Recognition of bacterial ribosomal protein uL29 by a two-helix minibinder

The large ribosomal subunit protein uL29 of bacteria offers a binder a helical surface of mixed character. Exposed phenylalanines form a greasy patch, and a short polar stretch lies beside it. Arginines, lysines and glutamates surround both, so a partner must bury aromatic rings while matching charges of either sign. The structures and the judgments of binding described here were all computed, the judgments resting on modelled complexes; nothing was measured.

Target sequence (uL29): MKAKELIELTTAEIEQKLAQYKEELFNLRFQSATGQLENPARLRQVRKDIARCKTVLRERELGIERRKQG

The starting binder has 84 residues, and its first two helices make the contacts.

Starting binder sequence: SRAARILRNISNLFKELAAEARAAKRRARDSPGTPAGREGREDFAHILSDAKRDFEAFVEYMGPGYEPILRRFYESFLKKAQMD

In silico complex, binder last:
């Protein structure tokens, strides 16, 4: 999910997305270790989405609104 | 063997988690008393929780005969994650 899509969500919605991504990350790590992972790029993408969620949540906590990137 | 390959992958996964945990600790230490520092402490705790969940899942998957070696990987992670 792109950062500009995240800034349109409420804090509660981002927290829900983050929980969903963390669950997906667990499944992907397990699949990778057991040789069942067919799409390694998904693992990298989920990690990036988690990082983006955390960044937006931290910025809202600090009172900073993420500037829209064009 | 397949089992040996899976064990090697699991060992590498725990090493990666330990590196991530140490990085989170450094962020917490570098910015104490700030939201960024709190995020680092939270990330560290989440990585510890993830590692425990992964360990339990791997024991269930591979069976109780593999628990001692899998526990060794997990305990090595715990030691490495706490290194300064």
């Amino acid at each position: 999910m792109k950062a500009k899509e995240l800034i349109e969500l409420t804090t509660a919605e981002i927290e829900q997305k983050l929980a969903q991504y963390k669950e997906e990350l667990f499944n992907l790590r397990f699949q990778s270790a057991t040789g069942q992972l067919e799409n390694p790029a998904r693992l990298r993408q989920v990690r990036k989405d988690i990082a983006r969620c955390k960044t937006v949540l931290r910025e809202r906590e600090l009172g900073i609104e993420r500037r829209k990137q064009g | 063997s397949r089992a040996a390959r899976i064990l090697r992958n699991i060992s590498n996964l725990f090493k990666e988690l330990a590196a991530e945990a140490r990085a989170a600790k450094r962020r917490a230490r570098d910015s104490p008393g700030t939201p960024a520092g709190r995020e680092g402490r939270e990330d560290f705790a989440h990585i510890l929780s993830d590692a425990k969940r992964d360990f339990e899942a791997f024991v269930e998957y591979m069976g109780p005969g593999y628990e001692p070696i899998l526990r060794r990987f997990y305990e090595s992670f715990l030691k490495k994650a706490q290194m300064d």

In the starting model, helix 1 of the binder places Ile6 and Asn9 against target residues Thr34 and Ala33, and Leu13 against target Arg29. Helix 2 runs along the charged part of the site. Its Arg38, Glu39 and Asp43 form salt bridges with target Glu61, Arg58 and Lys54, and His46 hydrogen-bonds to Lys22. Further along, Asp50 and Asp54 pair with Arg29, Arg53 pairs with Glu23, and Ala57, Phe58 and Tyr61 cover Phe30 and its neighbors. Each design below was compared with the best one so far, called the parent.

The first design carried A57I. Ala57, on helix 2 of the binder, packed on target Phe26 and Phe30. Predicted affinity was far lower, and the parent was kept. The model did not settle on a reliable placement for the complex. A likely reason is size: isoleucine is much bulkier than alanine, and the space against the two rings may be too small for it.

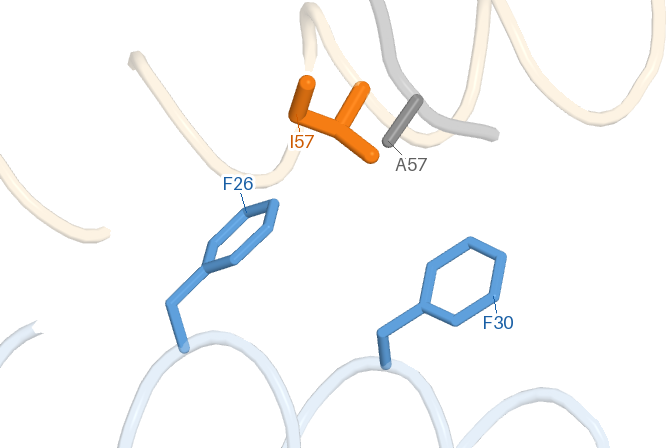
A57I in close-up, with the old side chain in gray, the new one in orange and target residues Phe26 and Phe30 in blue. Here and below, any dashes link polar atoms that lie close in one sampled model; a bond that most other predictions lack is treated as absent in the text.

The next design, I6Y, changed a helix 1 residue that packed on target Thr34. It ranked worse than the parent in predicted binding and was set aside. Tyr6 still packed on Thr34 and added a hydrogen bond to that residue's backbone, so the contacts do not explain the loss.

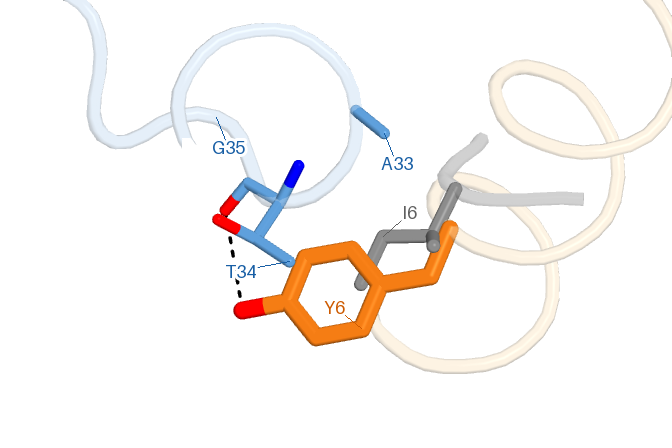
I6Y beside target residues Ala33, Thr34 and Gly35.

R38H came next. Arg38, near the start of helix 2, formed a salt bridge with target Glu61. The substitution was predicted to weaken binding, and Arg38 stayed. His38 made no lasting contact with the target. Histidine is shorter than arginine and often uncharged, which probably makes it a poor partner for a glutamate here.

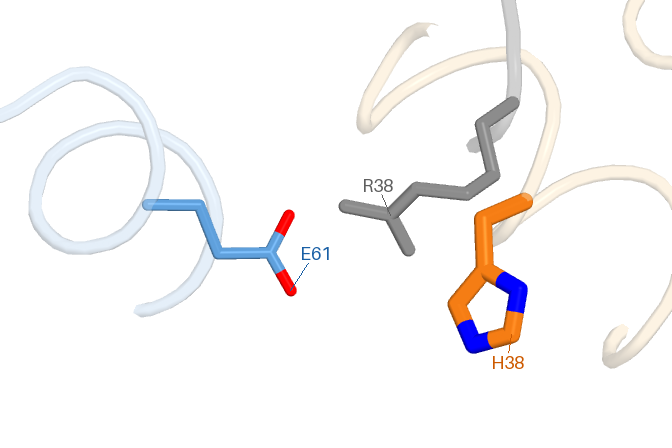
R38H beside target residue Glu61.

R53H altered a residue with two roles: Arg53 of the binder paired with target Glu23 and also lay against Phe26. The change was computed to be strongly unfavorable, and the parent was unchanged. No dependable arrangement of the complex emerged from the model. Histidine, smaller and less reliably charged, may be unable to fill both roles.

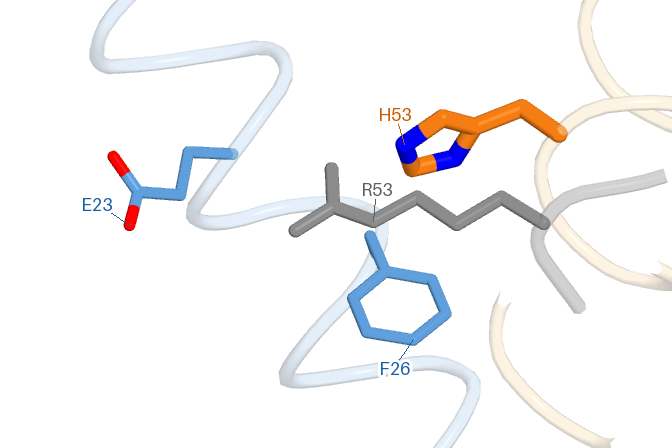
R53H beside target residues Glu23 and Phe26.

In D43Q, the residue replaced was an aspartate in helix 2 that formed a salt bridge with target Lys54. Predicted affinity fell sharply, so Asp43 was retained. Gln43 held no stable contact with the target. Glutamine is polar but carries no charge, and the loss of attraction to the lysine is a plausible cause.

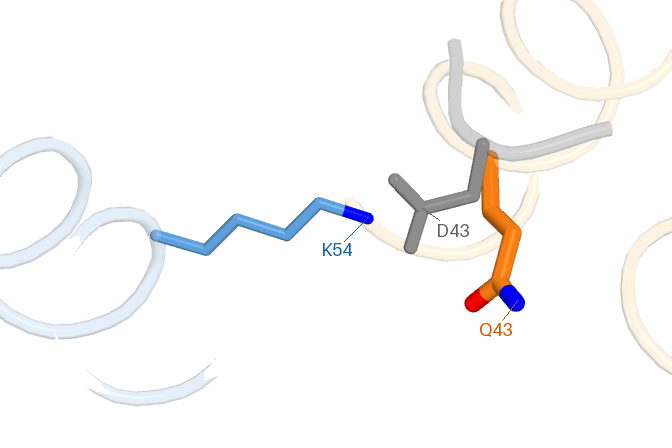
D43Q beside target residue Lys54.

E39R reversed a charge. Glu39 of the binder had formed a salt bridge with target Arg58. This design ranked worse by prediction and was not carried forward. Arg39 made only slight contact with Arg58, and the hydrogen bond from the binder's His46 to Lys22 disappeared as well. Two positive charges facing each other would be expected to repel.

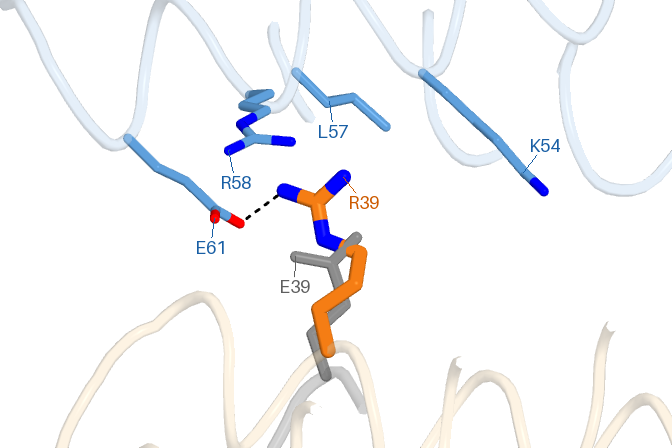
E39R, with the old binder laid onto the new pose, beside target residues Lys54, Leu57, Arg58 and Glu61.

H46Y replaced the helix 2 histidine that hydrogen-bonded to target Lys22. Predicted affinity was far higher, and this design became the new parent, so Tyr46 is present in everything that follows. Tyr46 packed on Lys22 in place of the hydrogen bond. Elsewhere, the binder's Glu20 gained a salt bridge with target Arg29 and Glu39 gained packing on Lys54, while Asp54 lost its salt bridge with Arg29 and Ala57 its packing on Phe26. The larger aromatic ring probably covers the lysine's long side chain better, although the other shifts may also contribute.

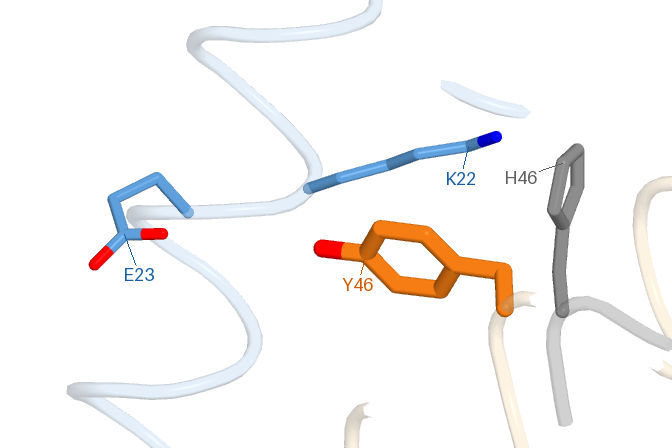
H46Y beside target residues Lys22 and Glu23.

E20W removed the helix 1 glutamate that now paired with target Arg29. The design was predicted to bind far more weakly, and the parent stood. Trp20 found no settled contact. Asp54 of the binder recovered its salt bridge with Arg29, but that did not make up for the change. A large, uncharged ring is likely a poor replacement for an acid beside an arginine.

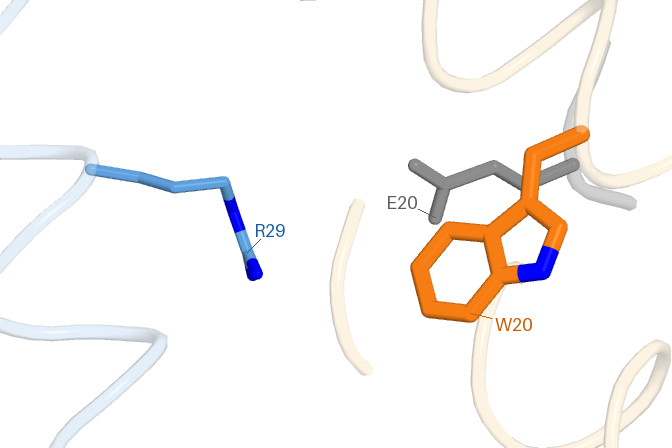
E20W beside target residue Arg29.

N9H was made in helix 1, where Asn9 packed on target Ala33 and hydrogen-bonded to its backbone. A large drop in predicted affinity followed, and Asn9 was kept. His9 still packed on Ala33 but lacked the hydrogen bond. The loss of that bond may account for the result, as histidine differs from asparagine in both size and shape.

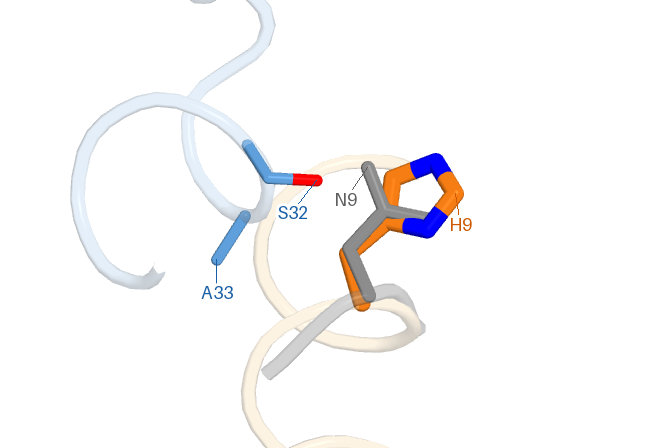
N9H beside target residues Ser32 and Ala33.

R38V returned to the arginine that paired with target Glu61. Predicted binding was again weaker than the parent's, and the substitution was dropped. Val38 had no steady contact with the target. Valine is short and uncharged, so it cannot replace the salt bridge.

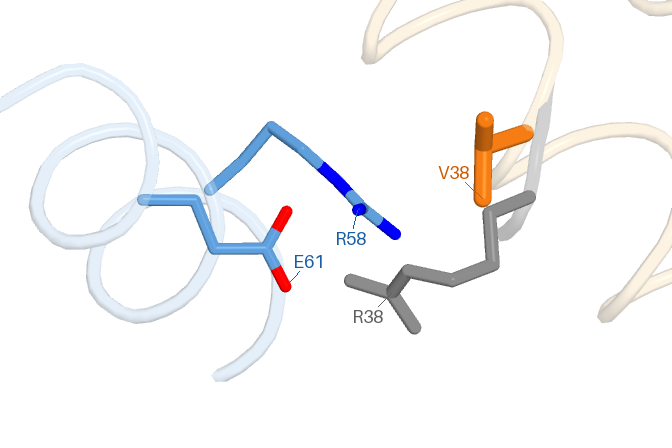
R38V beside target residues Arg58 and Glu61.

A36G trimmed a small residue near the start of helix 2 that only grazed target Arg58. Predicted affinity was essentially unchanged, and the parent was retained. Gly36 made the same marginal contact, while the binder's Tyr46 gained a hydrogen bond to the backbone of Lys22. With so little contact at position 36, a small effect is unsurprising; why the added bond brought no gain is unclear.

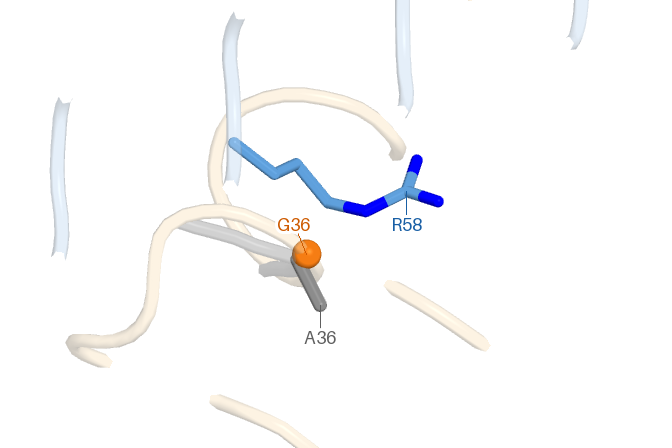
A36G beside target residue Arg58.

Y61W enlarged an aromatic residue in helix 2 that packed on target Phe30 and Thr34. The outcome was a much lower predicted affinity, and Tyr61 remained. Trp61 touched Phe30, Ala33 and Thr34, but the whole pose shifted. Ile6 and Leu13 of the binder lost their contacts with Thr34 and Arg29, and Glu20 moved from Arg29 to Arg47. The bulkier ring may have forced this rearrangement, at a cost its own extra contact did not repay.

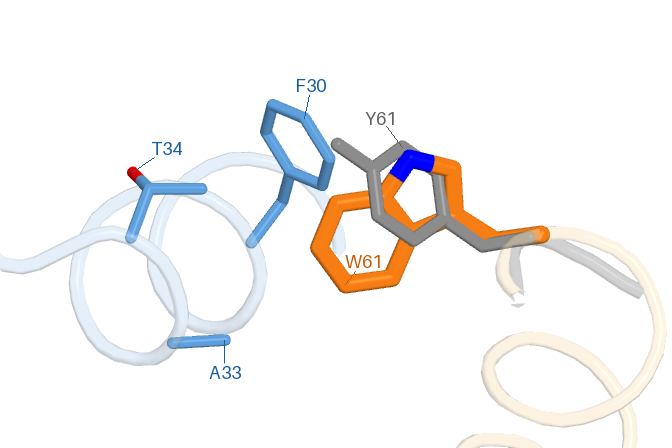
Y61W, with the old binder laid onto the new pose, beside target residues Phe30, Ala33 and Thr34.

R38Y tested an aromatic residue where Arg38 paired with target Glu61. It ranked far worse in predicted binding, leaving the parent in place. Tyr38 packed on Arg58 instead. The binder's Asp54 regained its salt bridge with Arg29 and Ala57 its packing on Phe26, but Glu20 lost its salt bridge with Arg29, Pro35 its packing on Glu61 and Glu39 its packing on Lys54. Contact with a neighboring arginine apparently does not replace a positive charge facing Glu61.

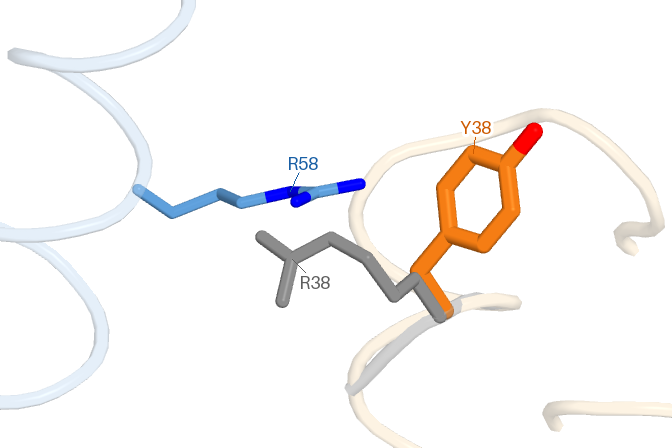
R38Y, with the old binder laid onto the new pose, beside target residue Arg58.

L13M exchanged one hydrophobic residue in helix 1 for another, at a position packing on target Arg29. The two designs were nearly level in predicted affinity, and Leu13 was kept. Met13 packed on Arg29 as before, while the arginine's salt bridge passed from Glu20 to Asp54 of the binder. Leucine and methionine are similar in size and polarity, which fits the small effect.

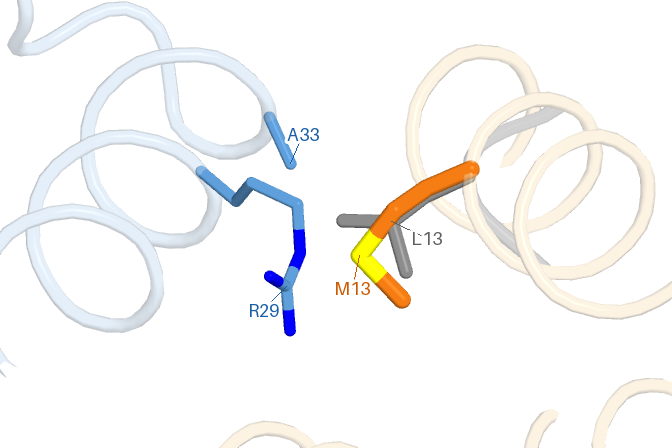
L13M beside target residues Arg29 and Ala33.

R38L put a longer hydrophobic chain in place of the arginine that paired with target Glu61. This, too, was computed to be unfavorable, and Arg38 was retained. Leu38 made no firm contact, and here again Arg29 was paired with Asp54 rather than Glu20 of the binder. Leucine has no charge to offer the glutamate.

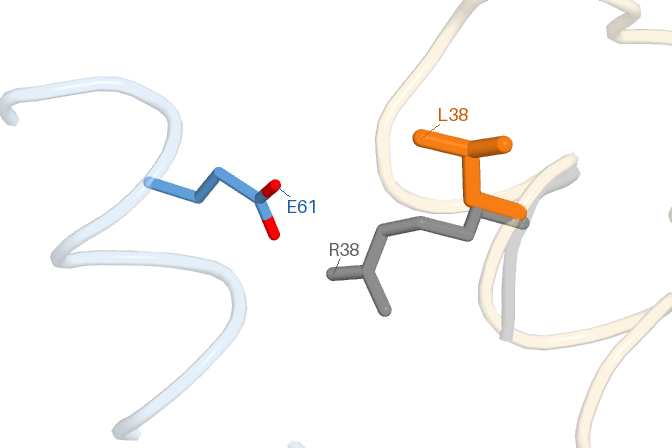
R38L beside target residue Glu61.

D54Y changed a helix 2 aspartate that, in the parent, packed on target Phe26. The substitution was predicted to strengthen binding, and the design became the new parent, carrying both Tyr46 and Tyr54. Tyr54 packed on Phe26, Arg29 and Phe30 and hydrogen-bonded to the backbone of Phe26, while Glu16 of the binder gained a salt bridge with Arg29. An aromatic ring probably suits this phenylalanine-rich patch better than a small charged group.

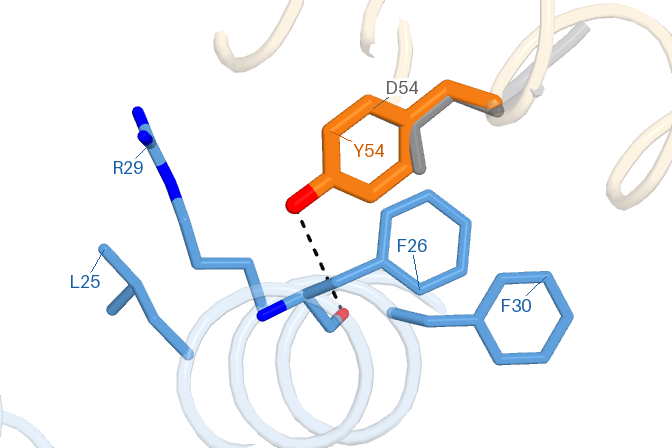
D54Y beside target residues Leu25, Phe26, Arg29 and Phe30.

Y61N replaced the tyrosine packing on target Phe30 and Thr34 with a smaller polar residue. Predicted affinity barely moved, and the parent was kept. Asn61 still packed on Phe30 but no longer on Thr34. The contact with Thr34 therefore seems to add little to the prediction, though the contacts alone do not show why.

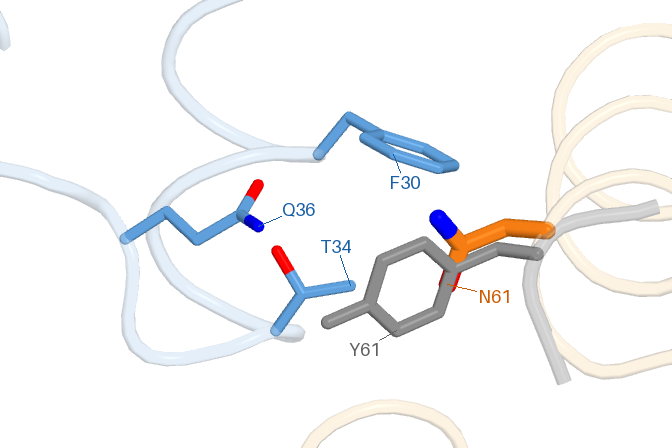
Y61N beside target residues Phe30, Thr34 and Gln36.

F58Y added a hydroxyl group to a helix 2 ring that packed on target Phe30, Ala33 and Thr34. The result was a predicted affinity on a par with the parent's, and Phe58 stayed. Tyr58 kept all three contacts and gained a hydrogen bond to the backbone of Phe30. That bond may be offset by the cost of burying a more polar side chain.

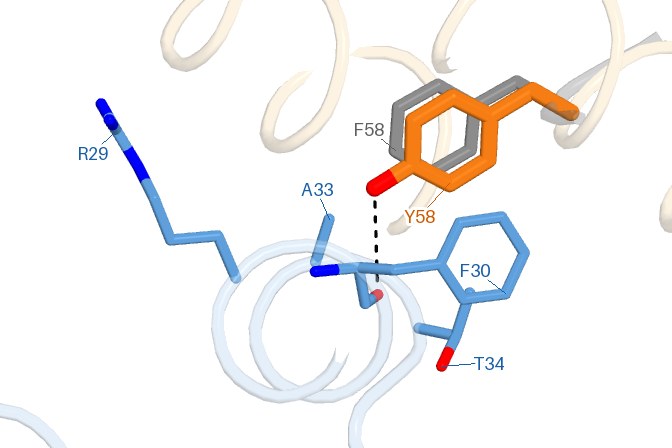
F58Y beside target residues Arg29, Phe30, Ala33 and Thr34.

The best design overall is therefore the starting binder with H46Y/D54Y, and its predicted affinity is far higher than that of the start.

Final binder sequence: SRAARILRNISNLFKELAAEARAAKRRARDSPGTPAGREGREDFAYILSDAKRYFEAFVEYMGPGYEPILRRFYESFLKKAQMD

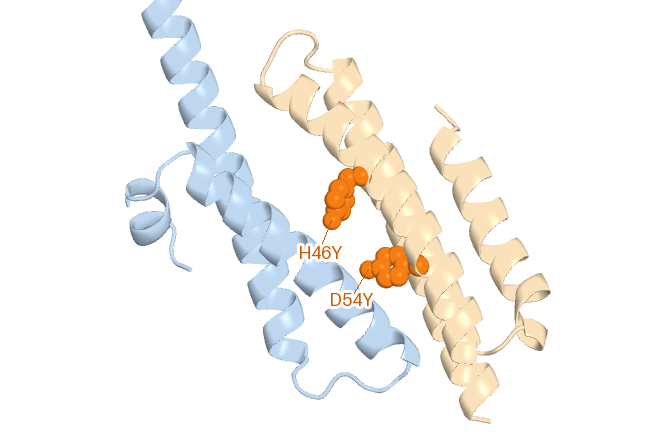
The whole final complex, with the target in pale blue, the binder in pale orange and the side chains that differ from the start as orange spheres.

Taken together, the predictions favor a binder that meets this target with matched charges at one end and aromatic rings at the other. Position 38 calls for arginine to face Glu61: histidine, valine, leucine and tyrosine all ranked worse. Position 43 favors aspartate for Lys54, position 39 glutamate rather than arginine near Arg58, and position 53 arginine, which both pairs with Glu23 and covers Phe26. Glutamate suits position 20 better than tryptophan, although Arg29 can also be paired from elsewhere on the binder.

Tyrosine is favored at position 46, over Lys22, and at position 54, against Phe26, Arg29 and Phe30. Position 57 should stay small, as isoleucine fared badly there. Position 58 accepts phenylalanine or tyrosine. Position 61 tolerates tyrosine or asparagine but not the bulk of tryptophan. In helix 1, asparagine at position 9 is preferred to histidine beside Ala33, and isoleucine at position 6 to tyrosine, for reasons the contacts leave open. Leucine and methionine are nearly interchangeable at position 13, as are alanine and glycine at position 36.

What to avoid is lost or reversed charge opposite the target's charged residues, and added bulk where the helices already fit closely. An extra hydrogen bond or contact is not a sure gain: several designs acquired one and were predicted to bind no better, or worse.